The binder covers a surface of phosphonoacetate hydrolase built from short strands and their connecting loops, with a mixture of aromatic, aliphatic and charged side chains.

Target sequence: MTTLPRCLKCQSEYVYQDDQLLICPECGYEWQADEISSNELVIRDSNGNSLADGDSVAIIKDLKLKGSSQVIKVGTKVKNIRLVTGDHDIDCKIDGFGAIQLKSQFVKKV

Starting minibinder: PPPMSLHMSPDEMHAWVRAMFAMIEREAPSERARERMIAEVIEGYKMWRRMMRRMRAAAGEADQ

Computed backbone of the complex, before any changes:
Amino acid sequence: MTTLPRCLKCQSEYVYQDDQLLICPECGYEWQADEISSNELVIRDSNGNSLADGDSVAIIKDLKLKGSSQVIKVGTKVKNIRLVTGDHDIDCKIDGFGAIQLKSQFVKKV
Amino acid sequence: PPPMSLHMSPDEMHAWVRAMFAMIEREAPSERARERMIAEVIEGYKMWRRMMRRMRAAAGEADQ
């Protein structure tokens, strides 16, 4: 079964895809399926929401920094993330911590 | 359920779709039947959308 997202406007489960569009037949909302068609490169947060460069996220649990006794506490907001491929999913900078590498499973989109 | 009209306004068409889905959820005898009935409603909606785009293009709204 295809796992299309629910309608972003009315949360209908009857959303269908037409070419590059996702279309809700219940309310008529249409949006681009580009994020879905690029699924192999799509990085998702802990709730399954897609992430993009420049998004803001919040940390969902305390994260110990590599090589440091510092901990990024749950709820810390991070702006202007950069998506990367490799052993982590996100590059960002946090005031007081500097350049930080995060996994998308430990953040939620805000 | 009343038959779909290709000349329905968007509000009328979406209300028709919602009514059809509600009826299907209430009355479908199996998950397979439910999926089939839903697919038929979606196909009708696709035809309506195609007609609406043709009418928009004929009216010159493609410039917008």

Every structure and binding outcome here comes from computation, and nothing has been measured.

Initially, the binder's first helix lies against target Y14 and P25 to G28, and its second against target Y14, Y16, D18, I23, P25 and E30. Each step makes substitutions in the binder and is compared with the reference, the best design so far.

## Step 1: Positions 9 and 61

What do S9→E, in the loop before helix 1, and E61→R, in the binder's strand, do together?

Result: Predicted affinity is higher, and both enter the reference. Neither old residue has a steady contact. In a shifted pose, E9 forms a salt bridge with target K93, while R61 pairs backbones with target K66, rests on H88 and hydrogen-bonds to Q101. Either could account for the gain.

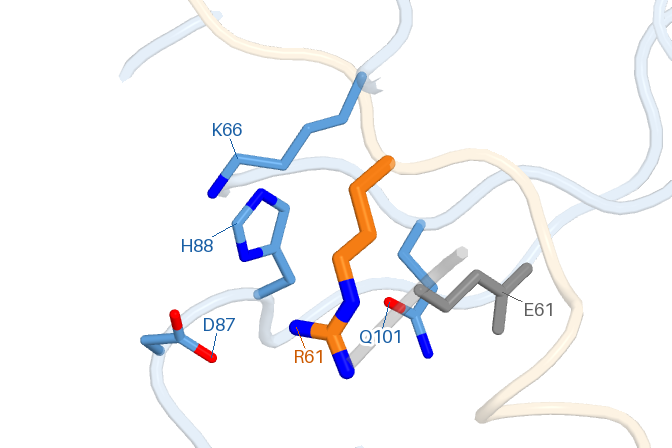
E61→R near target K66, H88 and Q101, with the old binder overlaid on the new pose (old side chain gray, new orange, target residues blue). The close-ups each come from a single predicted structure, whose polar contacts are dashed; only those that persist from model to model count as bonds in the text.

## Step 2: Three sites in helix 1

How does helix 1 take H14→R, M20→R and F21→L?

Result: The trio is predicted to be harmful and is dropped. R14 loses histidine's contact with target G28, L21 loses phenylalanine's with target P25, and position 20 still has no steady partner. Poorer coverage of this loop may be the cost.

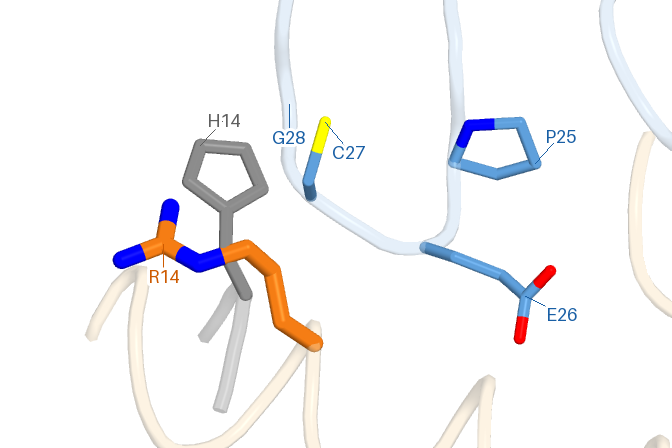
H14→R beside target P25, E26, C27 and G28.

## Step 3: Position 56

In helix 2, R56 makes a salt bridge with target D91 and hydrogen-bonds to target H88 and Q101. What happens with R56→F?

Result: Predicted affinity is higher, and F56 is kept. The ring gives up those bonds to lie against target D91, C92, A99 and I100, while binder P10 and D11 gain contact with target N80. This largely nonpolar patch probably suits a broad hydrophobic side chain.

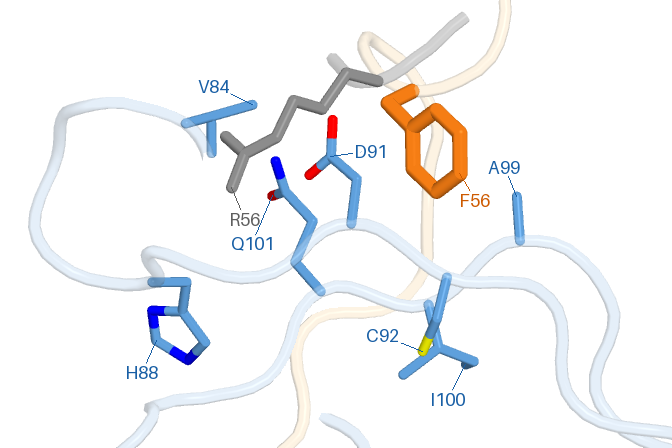
R56→F among target H88, D91, C92, A99, I100 and Q101.

## Step 4: Charges on helix 2

What if R49→D accompanies the reversal F56→R?

Result: Predicted affinity is much lower, so the reference stands. R49 forms salt bridges with target D18 and E30, whereas aspartate faces them with like charge. R56 regains its bridge to target D91, but the ring's packing and the contacts with target N80 disappear. Both substitutions plausibly contribute.

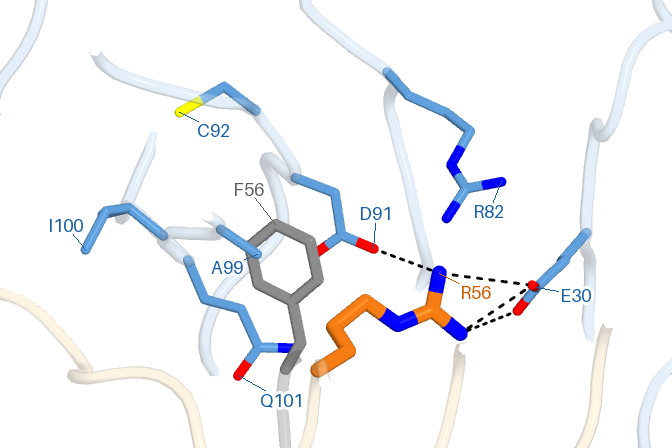
F56→R near target D91, C92, A99 and I100.

## Step 5: Positions 55 and 62

Do M55→I in helix 2 and A62→S in the strand matter?

Result: They are predicted to be harmless, but bring no gain and are not retained. I55 only grazes target A99, where methionine leans on target K93. S62 preserves alanine's contact with target L63 and its bonds to H88 and Q101, which use the binder's backbone.

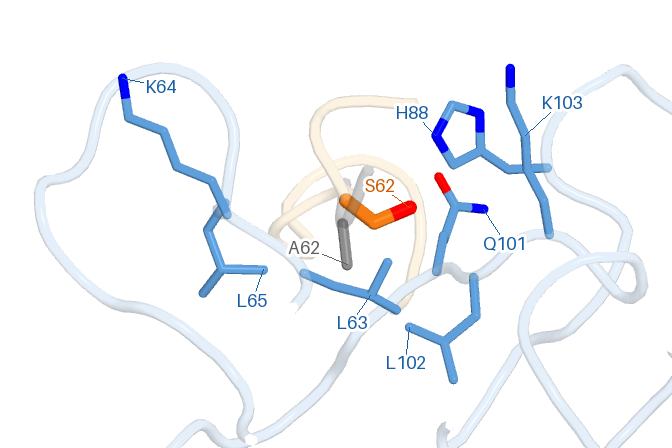
A62→S beside target L63, H88 and Q101.

## Step 6: Positions 11 and 56

How does D11→E in helix 1 fare alongside F56→R?

Result: The pair is predicted to be harmful and is discarded. D11 hydrogen-bonds to target N80, but the longer glutamate finds no steady partner. R56 recovers its earlier polar bonds at the expense of the ring's packing. Since arginine already compares poorly here, glutamate's share is uncertain.

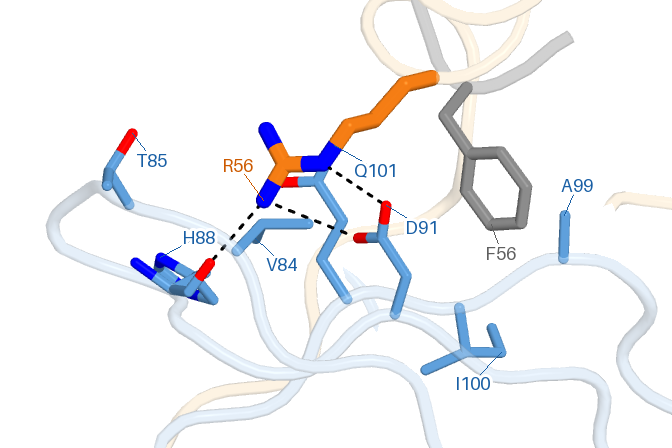
F56→R with target V84, H88, D91 and Q101.

## Step 7: Position 25

Binder E25, in helix 1, sits near the like charge of target E13. What does E25→Q do?

Result: Predicted affinity is about the same, and E25 stays. Glutamine removes the charge and keeps the hydrogen bond to target Y14, suggesting that any repulsion costs little.

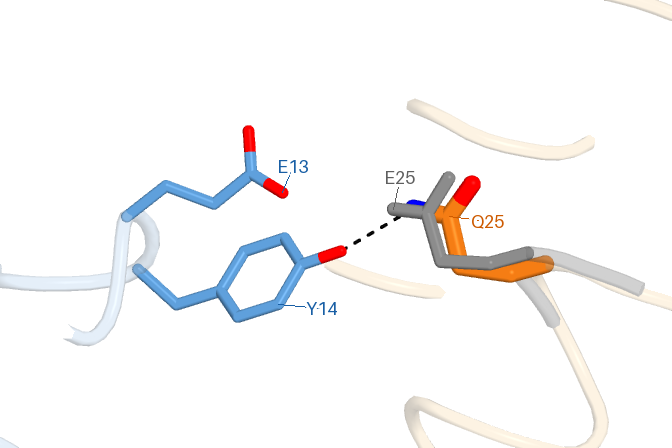
E25→Q beside target E13 and Y14.

## Step 8: Neighbours in helix 2

What follows from M55→Q with F56→M?

Result: Predicted affinity is far lower, and neither is kept. Q55 leaves target K93, and M56 fails to hold the patch the ring covers. The pose shifts, and binder E9, P10 and D11 lose contacts with target K93 or N80. Hydrophobicity alone seems insufficient at position 56.

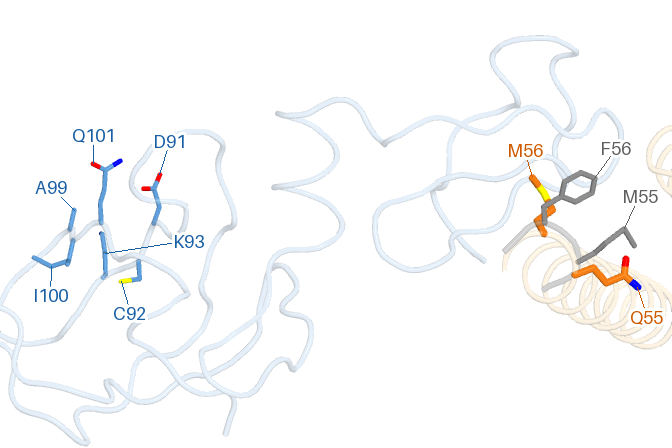
M55→Q and F56→M near target D91, C92, K93, A99 and I100.

## Step 9: Positions 21 and 56

And if F56→M comes with F21→K in helix 1?

Result: This combination is predicted to be harmful, leaving the reference unchanged. K21 gains a salt bridge with target E26 but, like leucine earlier, loses target P25. M56 again has no steady contact, and the pose shifts. The new bridge apparently cannot offset the lost packing.

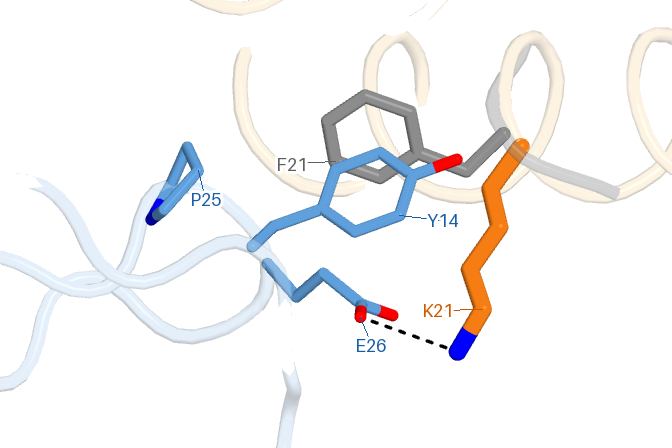
F21→K beside target Y14, P25 and E26.

## Step 10: Positions 14 and 52

How do H14→L in helix 1 and M52→Y in helix 2 perform?

Result: Predicted affinity is lower, and both are set aside. Histidine touches target E26, C27, G28 and D53, while leucine reaches only C27. Y52 rests on target R82 as methionine does, so position 14 is the likelier cause.

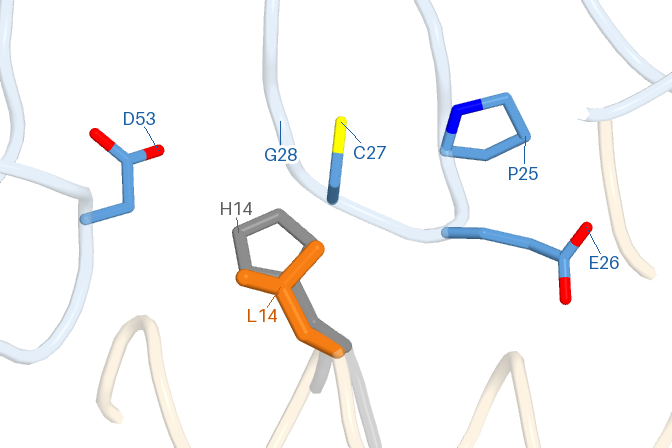
H14→L near target E26, C27, G28 and D53.

## Step 11: Positions 7, 17 and 46

What comes of H7→N in the opening loop, V17→I in helix 1 and K46→Q in helix 2?

Result: The set is predicted to be helpful and joins the reference. Position 7 remains without steady contact, I17 keeps valine's hold on target P25 and E26, and Q46 keeps lysine's on target Y16. Binder H14 leaves target G28 but now hydrogen-bonds to D53 and the P25 backbone. That may explain the gain, though no single substitution can claim it.

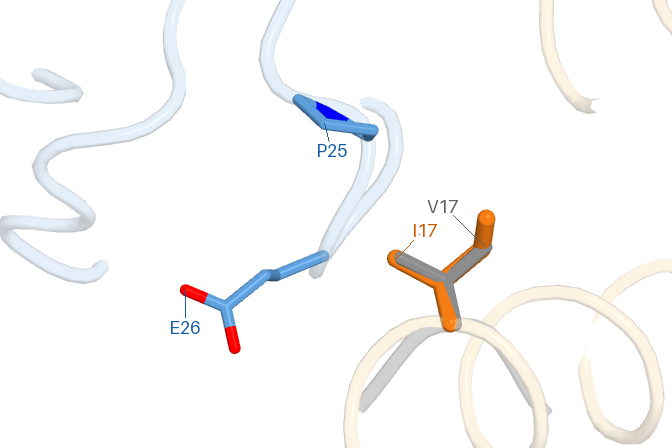
V17→I against target P25 and E26.

## Step 12: Positions 11 and 56 again

How does this reference respond to D11→E with F56→R?

Result: Predicted affinity is much lower, and the pair is dropped. As before, E11 lets go of target N80, and R56 trades ring packing for polar bonds around target D91. Binder H14 also loses its new hydrogen bonds, perhaps deepening the penalty.

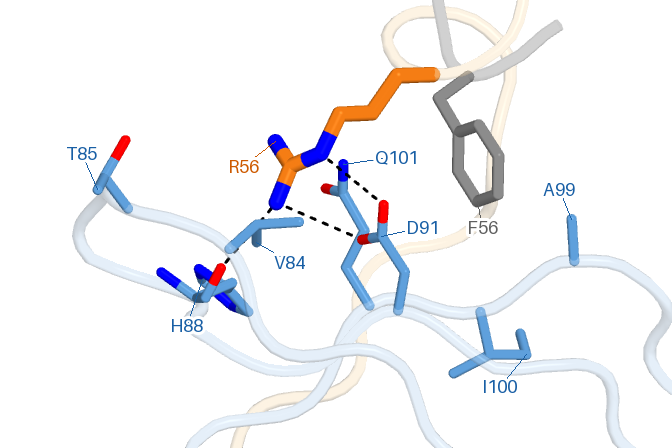
F56→R among target V84, H88, D91 and Q101.

## Step 13: Tyrosine in both helices

What about H14→Y together with M52→Y?

Result: They are predicted to be very harmful, and the reference holds. The tyrosine at 14 spreads over target P25 to G28 and R82 but lacks histidine's hydrogen bonds. Y52 loses methionine's contact with target R82, and binder R49 its bridge to target D18. The larger rings may displace their neighbours.

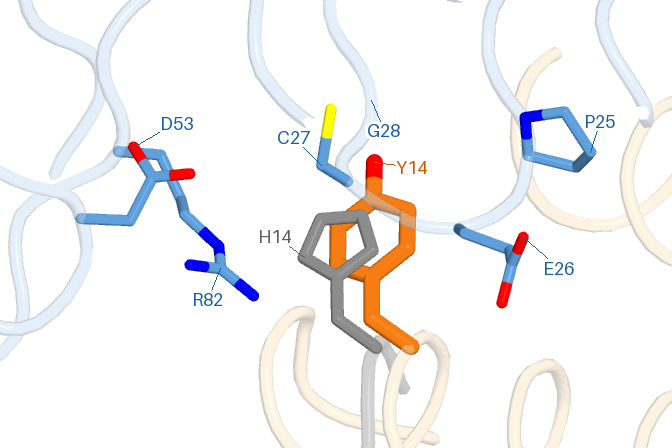
H14→Y near target P25 to G28, D53 and R82.

## Step 14: Positions 42 and 49

What is the effect of I42→L and R49→H along helix 2?

Result: Predicted affinity is lower, so neither stays. Position 42 moves from target Y16 to P25. H49 still touches target I23 and hydrogen-bonds to E30, but arginine's salt bridges vanish. Shorter and mostly neutral, histidine probably matches these acids less well.

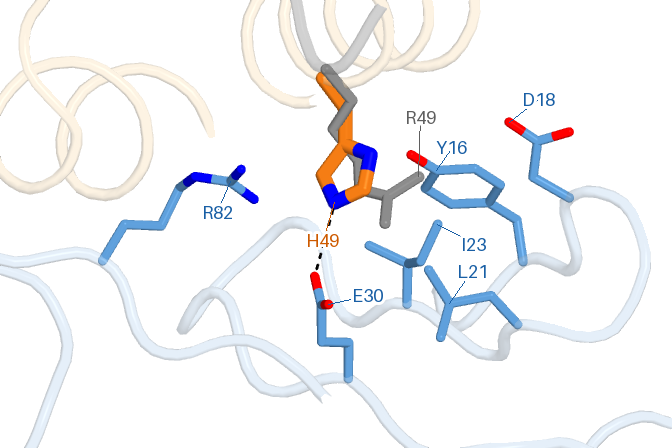
R49→H beside target D18, I23 and E30.

## Step 15: Positions 49 and 61

How do R49→E in helix 2 and R61→M in the strand fare?

Result: Together they are predicted to be harmful and are not kept. E49 gains a salt bridge with target R82 but confronts the negative D18 and E30. M61 retains backbone pairing with target K66, replacing arginine's hydrogen bonds to target H88 and Q101 with packing. Either change could be responsible.

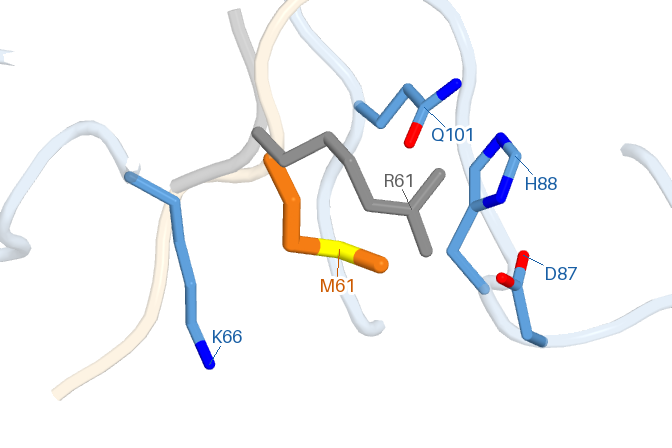
R61→M among target K66, D87, H88 and Q101.

## Step 16: Positions 38 and 52

What happens when helix 2 receives I38→V and M52→R?

Result: Predicted affinity is higher, and both are carried forward. V38 touches target Y14 just as isoleucine does. R52 gives up methionine's contact with target R82 and sits near the like charge of target K93. These contacts do not explain the improvement.

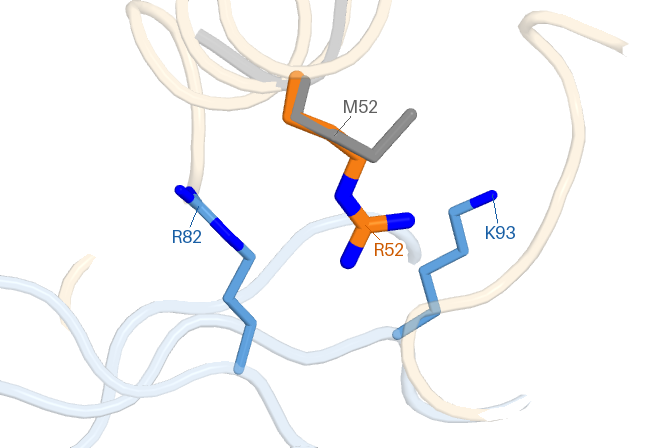
M52→R near target R82 and K93.

## What the target wants

The design from step 16 is the best overall, with a confidently modelled interface and much higher predicted affinity than the start. It carries H7→N, S9→E, V17→I, I38→V, K46→Q, M52→R, R56→F and E61→R.

Final sequence: PPPMSLNMEPDEMHAWIRAMFAMIEREAPSERARERMVAEVIEGYQMWRRMRRRMFAAAGRADQ

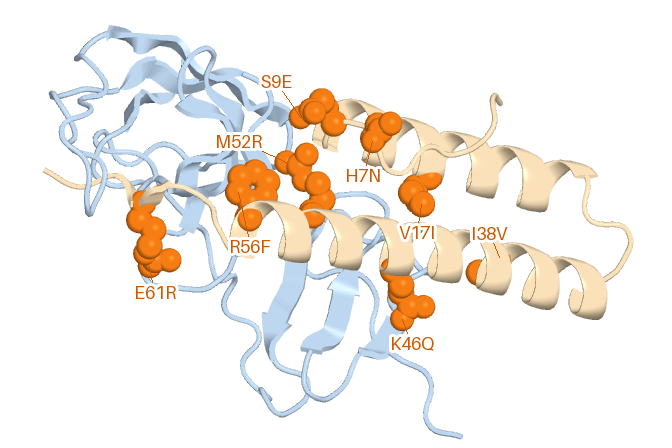
The final complex, with the target pale blue, the binder pale orange and side chains that differ from the start as orange spheres.

The predictions most clearly favor phenylalanine at binder position 56, against target D91, C92 and A99. From grouped substitutions, they also favor arginine at 49 for target D18 and E30, histidine at 14 for target D53 and the P25 backbone, phenylalanine at 21 over target Y14 and P25, and aspartate at 11 for target N80. The favored design adds an acid at 9 opposite target K93, arginine at 61 beside target H88, and backbone bonds from binder positions 60 to 63.

Positions 25 and 62 tolerate the conservative changes tried. The predictions argue against acids at 49, arginine or methionine at 56, and giving up ring packing merely to gain a salt bridge.